The target is an Spx/MgsR family RNA polymerase-binding regulatory protein from Lacticaseibacillus.

Target sequence: MPVTVITRTSCSSSRRAVAWLQNNGIPHIKRTSSESPLSFDEVLKLLIRCEHGFLDILSVRGRAYTSLKDSLANLQLNDLIAKIVEDPGLLRYPIIMDGAKVLVGFNRSEIRKFTPSDKRKADLRQSLFSAEAYS

Starting minibinder: GPEKLLKRYNLPFFMEDRIINYYFEAKDDKGTIYSGLVLKASPNKLIIRVRNKFDDSELIEIVESKKPFTKETVKEAAVKVLVKFIEEQKQ

Computed backbone of the complex, before any changes:
């Protein structure tokens, strides 16, 4: 699957992540959270893929989280996901993902995991050589 | 119980209750570290993901029970999924 970058407006980390992908020639789809909010299933998928679950995805410094934190111990998973769907401000941004990999927040070291594999590049080069040899 | 499986497979293991989920780690005799996440989808339904931290391979399982899960039965489910994953890695 192509890389999807979920961004928030007025977010420098979101802009930095998009710029990094562009500068490194990595195909991606930009998705603005306000225009195309994450669905319930998309938030669930994000949670499953994150190493530490909700600790990785929640914006703990935001006012929305401050209002939520007193009730967290009593929420069921579905209730929390529904709250995130209703208020995307609960999430950290950017969210960068492909079929299996997830990165939440801009991290210059970690974002490199979205670089195409050396094997894929090598396979393409070898295929081109084979075609030219038979021309 | 989970302790019998952990001893049989010689898997130092810990699990922590975190925000809405559990987190666990284990280490095998070769030094491979496994990490996992348990999402409490409902009182009777867990979504468990185990990951090999060396190669990022993973297994995701849905585990259901007639009785609501307790902390101990969550651990039991997590250890069973972990052992299943380890066995699949051996081929």
């Amino acid at each position: 699957m192509p890389v999807t970058v979920i961004t928030r407006t007025s977010c420098s980390s979101s802009r930095r992540a998009v710029a990094w992908l562009q500068n490194n020639g990595i195909p991606h789809i930009k998705r603005t959270s306000s225009e195309s909010p994450l669905s319930f299933d998309e938030v669930l998928k994000l949670l499953i893929r994150c190493e530490h679950g909700f600790l990785d995805i929640l914006s703990v410094r935001g006012r929305a989280y401050t209002s939520l934190k007193d009730s967290l111990a009593n929420l069921q998973l579905n209730d929390l996901i529904a709250k995130i769907v209703e208020d995307p401000g609960l999430l950290r941004y950017p969210i960068i993902m492909d079929g299996a990999k997830v990165l939440v927040g801009f991290n210059r070291s970690e974002i490199r995991k979205f670089t195409p594999s050396d094997k894929r590049k090598a396979d393409l080069r070898q295929s081109l050589f084979s075609a030219e040899a038979y021309s | 119980g989970p302790e019998k499986l952990l001893k049989r497979y010689n898997l130092p293991f810990f699990m922590e209750d975190r925000i809405i989920n559990y987190y666990f780690e284990a280490k095998d005799d070769k030094g491979t570290i496994y990490s996992g996440l348990v999402l409490k989808a409902s009182p009777n339904k867990l979504i468990i993901r185990v990951r090999n931290k060396f190669d990022d391979s993973e297994l995701i399982e849905i585990v259901e029970s007639k009785k609501p899960f307790t902390k101990e039965t969550v651990k039991e489910a997590a250890v069973k999924v972990l052992v299943k994953f380890i066995e699949e890695q051996k081929q």

All structures and effects on binding described here come from computer modelling, and none has been measured.

## Step 1: F54->L

The binder's F54 sits in a loop and has no stable contact with the target. With leucine there, computed binding is essentially unchanged. L54 makes no lasting contact either, which probably explains the indifference. The starting design remains the best so far.

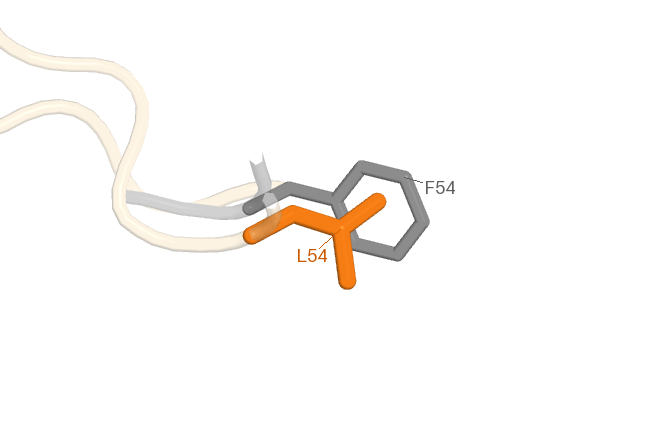
F54->L, with the old side chain in gray and the new in orange; target residues would be blue, but none is near enough to draw. In every panel, a dashed line is a polar contact in that particular model; a bond that most other predictions lack is treated as absent in the text.

## Step 2: E58->Q

E58, on the binder's fifth strand, forms a salt bridge with target R49. The modelled interaction holds steady when the charge is removed. Q58 has no persistent partner, and binder L39 loses contact with target I48. The salt bridge appears dispensable, but the edit gains nothing and is set aside.

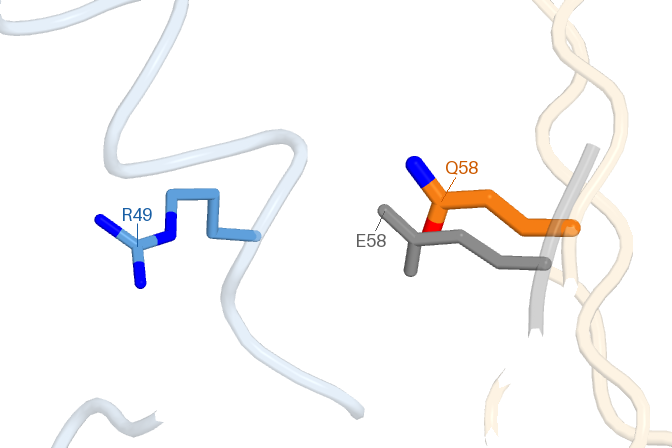
E58->Q beside target R49.

## Step 3: R51->F

On the fourth strand, binder R51 pairs with the charge of target E51 and hydrogen-bonds to the backbone of target R49. Computed binding goes down, so arginine stays. Phenylalanine can make neither bond and finds no steady contact. Binder S35 also loses its hydrogen bond to target E51, and binder R49 its bond to the target's I48 backbone, suggesting that these polar contacts support one another.

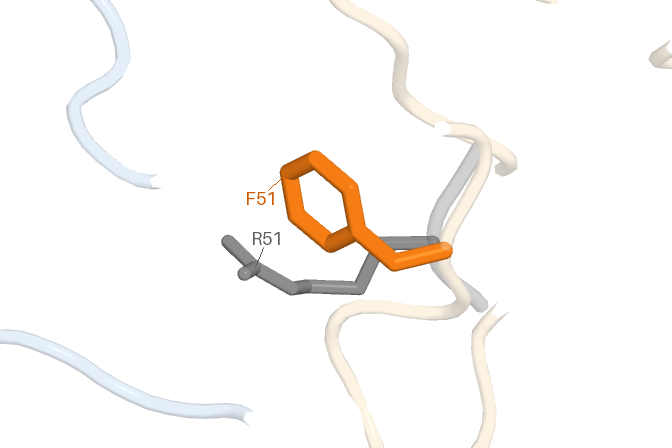
R51->F, with the old binder laid onto the new pose and no target residue close enough to show.

## Step 4: I47->M

Binder I47, also on the fourth strand, rests against L44 and I48 of a target helix. Methionine makes the modelled interaction weaker and is not kept. It still reaches L44 but no longer I48. Both side chains are nonpolar, so the likely difference is shape: branched isoleucine may fit this surface better than a flexible, unbranched chain.

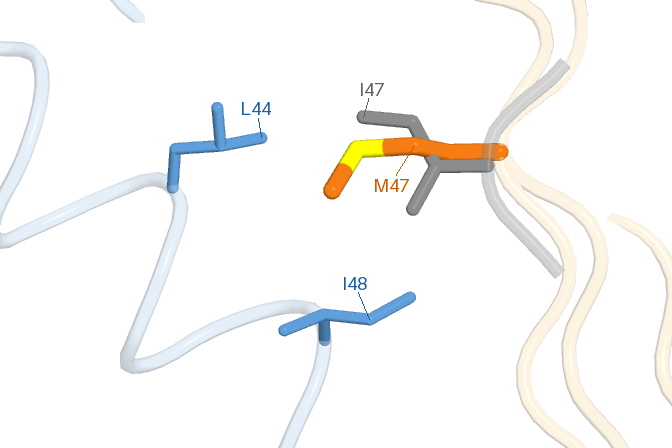
I47->M next to target L44 and I48.

## Step 5: I20->V

From a binder loop, I20 nestles among target F54, L75, Q76, L77 and L80. Shortening it to valine leaves computed binding about level. V20 gives up only L75, so it seems to fill enough of this largely hydrophobic site. The best design so far retains isoleucine.

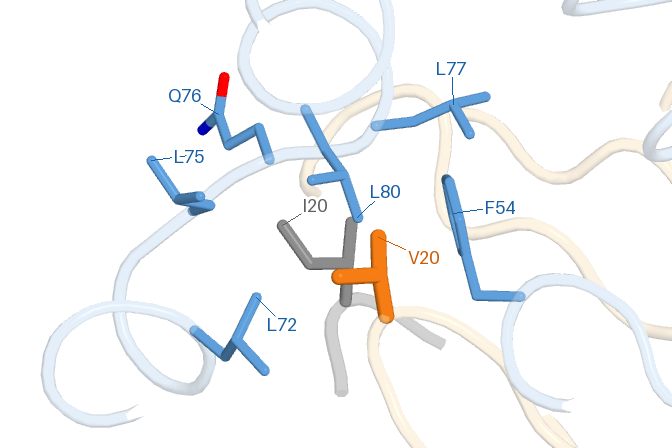
I20->V among target F54, L72, L75, Q76, L77 and L80.

## Step 6: R49->T

The binder's R49, on the fourth strand, lies against target I48 and hydrogen-bonds to the backbone of I48 and C50. Computed binding falls sharply, and the edit is dropped. T49 only grazes I48. Binder R51 picks up a bond to that residue's backbone but loses its salt bridge with target E51. Threonine is probably too short to replace arginine, whose long stem packs while its tip donates hydrogen bonds.

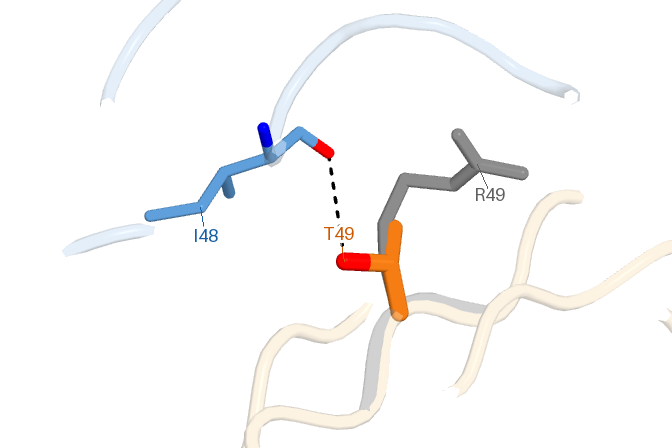
R49->T near target I48, with the old binder superimposed on the new pose.

## Step 7: L37->R

L37, on the binder's third strand, contacts target I48, H52 and G53. With arginine, the modelled interaction becomes much weaker, and leucine is retained. The prediction yields no reliable binding arrangement, so new contacts cannot be assigned. Plausibly, a long, charged side chain cannot be accommodated where a compact nonpolar one was sitting.

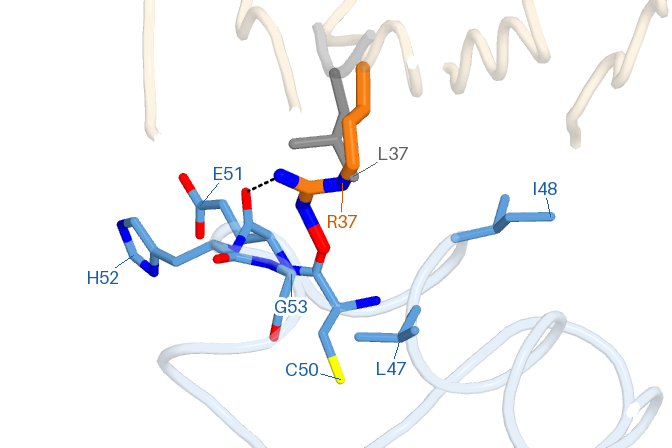
L37->R with target L47, I48, C50, E51, H52 and G53.

## Step 8: E58->W

This edit replaces binder E58, the salt-bridge partner of target R49, with a large aromatic residue. Computed binding hardly moves. W58 leans on that arginine instead, and binder L39 again loses target I48. Since glutamate, glutamine and tryptophan fare alike, the position seems to contribute little. Glutamate stays.

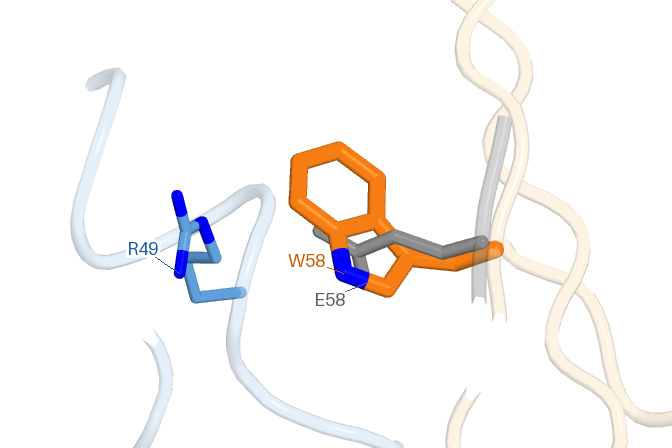
E58->W alongside target R49.

## Step 9: A41->P

In a binder loop, A41 only brushes target L77 and N78. The modelled interaction gets stronger with proline, and this becomes the best design so far. P41 packs against L77. Its ring likely supplies nonpolar surface that alanine lacks, and may also stiffen the loop in a suitable shape.

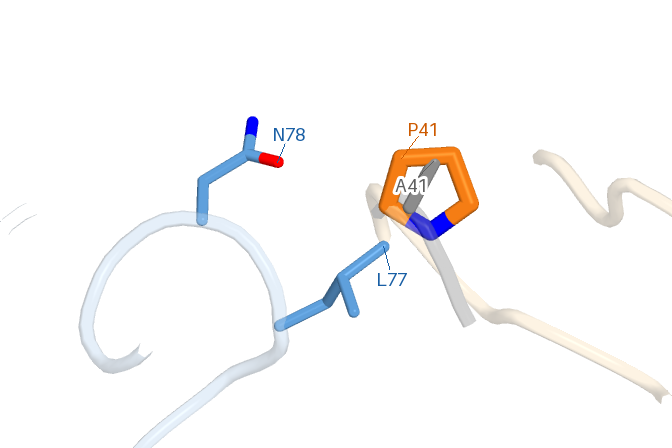
A41->P near target L77 and N78.

## Step 10: K40->V

The neighbouring binder loop residue, K40, makes only glancing contact with target L77. Valine produces no appreciable change in computed binding and is not adopted. V40 is just as marginal, while binder I20 loses target Q76. A hydrophobic side chain presumably helps little when it scarcely reaches the target.

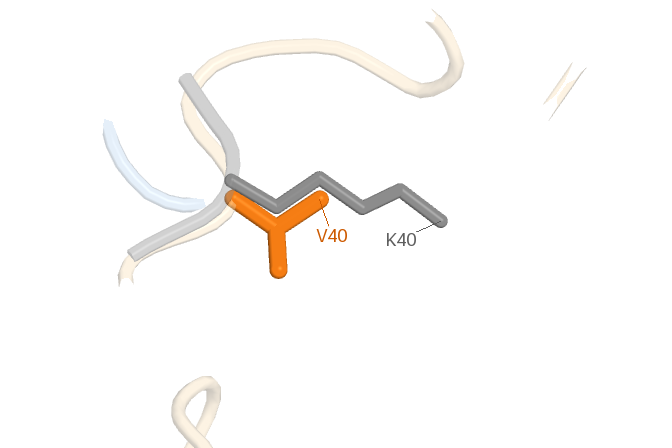
K40->V, with no target residue within drawing range.

## Step 11: R18->D

Binder R18, in the loop that carries I20, hydrogen-bonds to target H52. Reversing its charge raises computed binding, and D18 joins P41 in the best design so far. D18 rests against target L55, and binder I19 gains contact with target Y65, although the salt bridge from binder E58 disappears. The shorter, acidic residue may let the loop settle more favorably against the target.

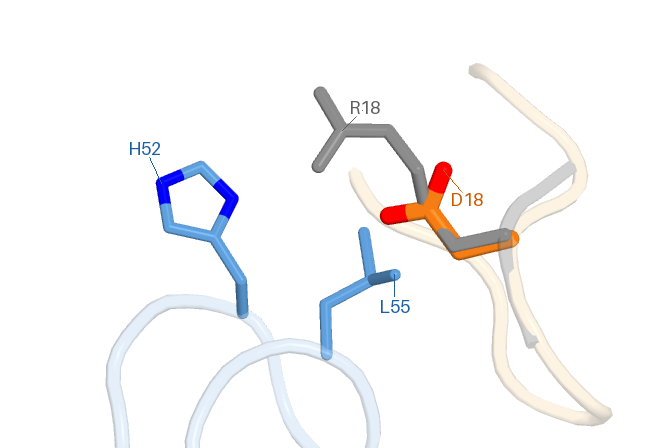
R18->D with target H52 and L55.

## Step 12: F54->L

The edit from step 1 returns on the updated design, where binder F54 still has no lasting target contact. The modelled interaction is again about as strong as before. L54 engages nothing consistently, and binder R49 stops packing on target I48 at no evident cost. Position 54 appears to lie outside the interface, and phenylalanine remains.

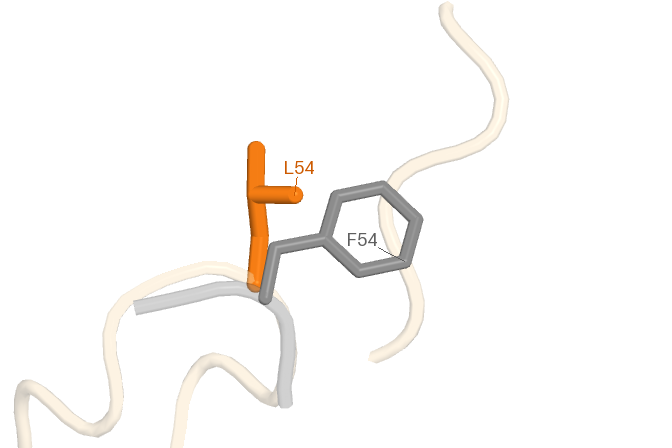
F54->L on the updated design, with no target residue close enough to appear.

## Step 13: D18->Q

Binder D18, which touches target L55, becomes a longer, neutral amide. Down goes computed binding, so aspartate is kept. Q18 still meets L55, but binder I19 loses target L58 and Y65, and I20 loses target Q76. With both arginine and glutamine behind aspartate, short length or negative charge may help seat the loop; these variants cannot distinguish the two.

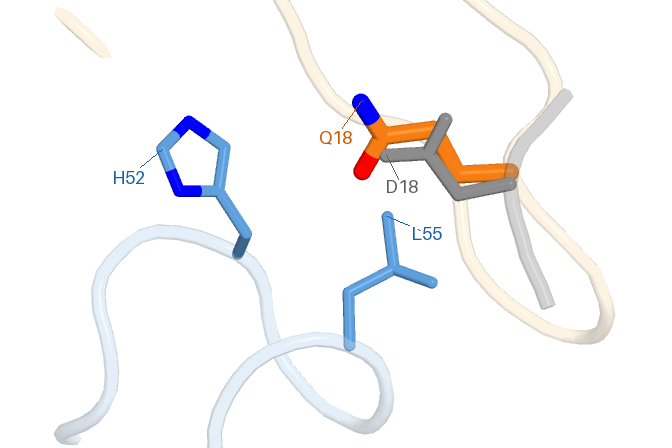
D18->Q near target H52 and L55.

## Step 14: I20->G

Glycine removes the binder side chain that contacts target F54, L75, Q76, L77 and L80. The modelled interaction weakens greatly, and the edit is discarded. G20 barely reaches L77. Binder D18 and I19 both lose target L55, and I19 trades target L58 for L80. An emptied site and a more flexible backbone probably unsettle the loop.

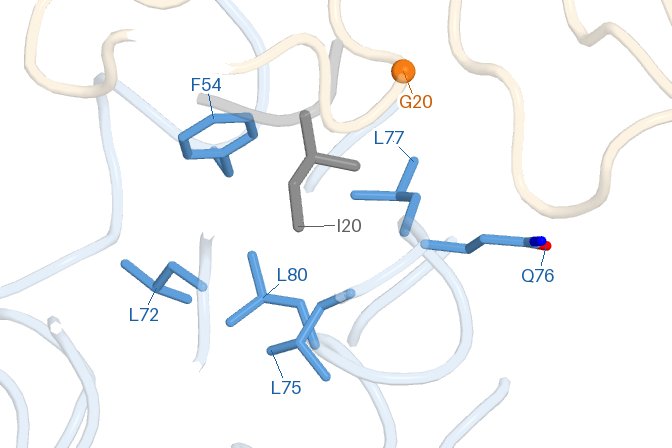
I20->G amid target F54, L72, L75, Q76, L77 and L80.

## Step 15: I20->N

Here binder I20, in the same cluster around target F54 and L80, gives way to a polar residue of similar size. Computed binding stays roughly where it was, and isoleucine is kept. N20 still packs against F54 and L80 and hydrogen-bonds to the target's L75 backbone, while binder N21 gains a bond to the backbone of target H52. These bonds may offset the lost packing, which includes binder I19 against target Y65. The site seems to need filling, though not strictly by a hydrocarbon.

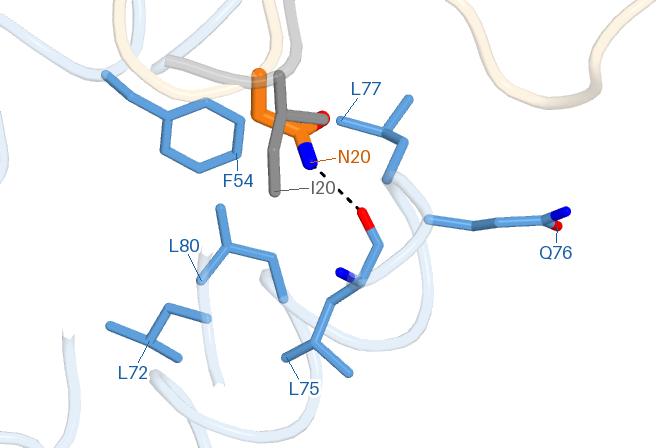
I20->N surrounded by target F54, L72, L75, Q76, L77 and L80.

## Step 16: R49->H

In the best design so far, binder R49 packs on target I48, bonds to the backbone of I48 and C50, and also forms a salt bridge with target E51. Histidine weakens the modelled interaction and is not carried forward. H49 keeps the I48 contacts and touches target R49, but misses C50 and E51. Binder S35 and R51 lose their bonds to E51 as well. Like threonine, histidine probably lacks the reach and dependable positive charge to sustain this network.

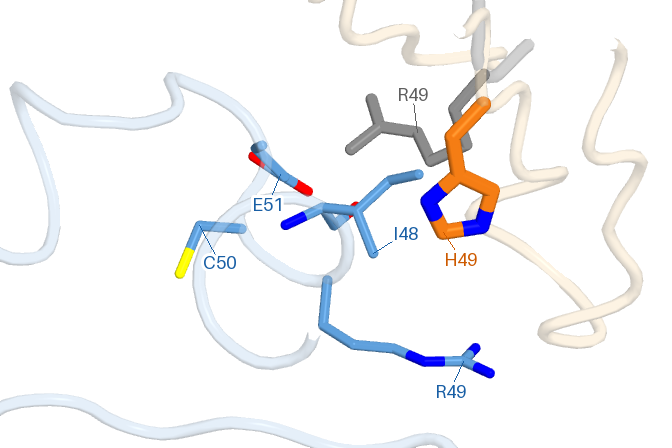
R49->H with target I48, R49, C50 and E51.

## The resulting design

The best design overall carries A41->P and R18->D. Its computed binding exceeds that of the starting design, and its interface is predicted with confidence.

Final sequence: GPEKLLKRYNLPFFMEDDIINYYFEAKDDKGTIYSGLVLKPSPNKLIIRVRNKFDDSELIEIVESKKPFTKETVKEAAVKVLVKFIEEQKQ

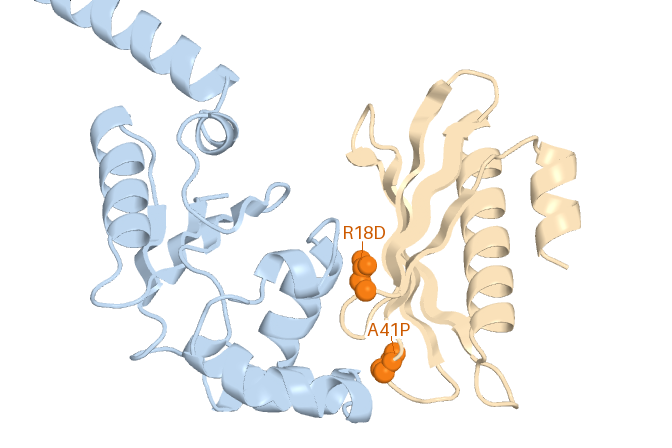
The final complex, with the target in pale blue, the binder in pale orange and the side chains changed from the start as orange spheres.

The predictions favor a binder that combines nonpolar packing with a polar network around target I48 to E51. Arginine suits binder positions 49 and 51, where it bonds to the target's backbone and pairs with E51, assisted by binder S35 and K53. Beside them, binder L37, L39 and I47 cover target I48, while proline at 41 adds packing on target L77.

In the binder's 18 to 20 loop, aspartate is preferred at 18, with I19 against target F54, L55, L58 and Y65. Position 20 needs a side chain to fill its site, and isoleucine, valine and asparagine serve comparably. Binder positions 40, 54 and 58 tolerate the substitutions tried without benefit. The models argue against replacing either key arginine, putting arginine at 37 or methionine at 47, lengthening residue 18, or reducing residue 20 to glycine.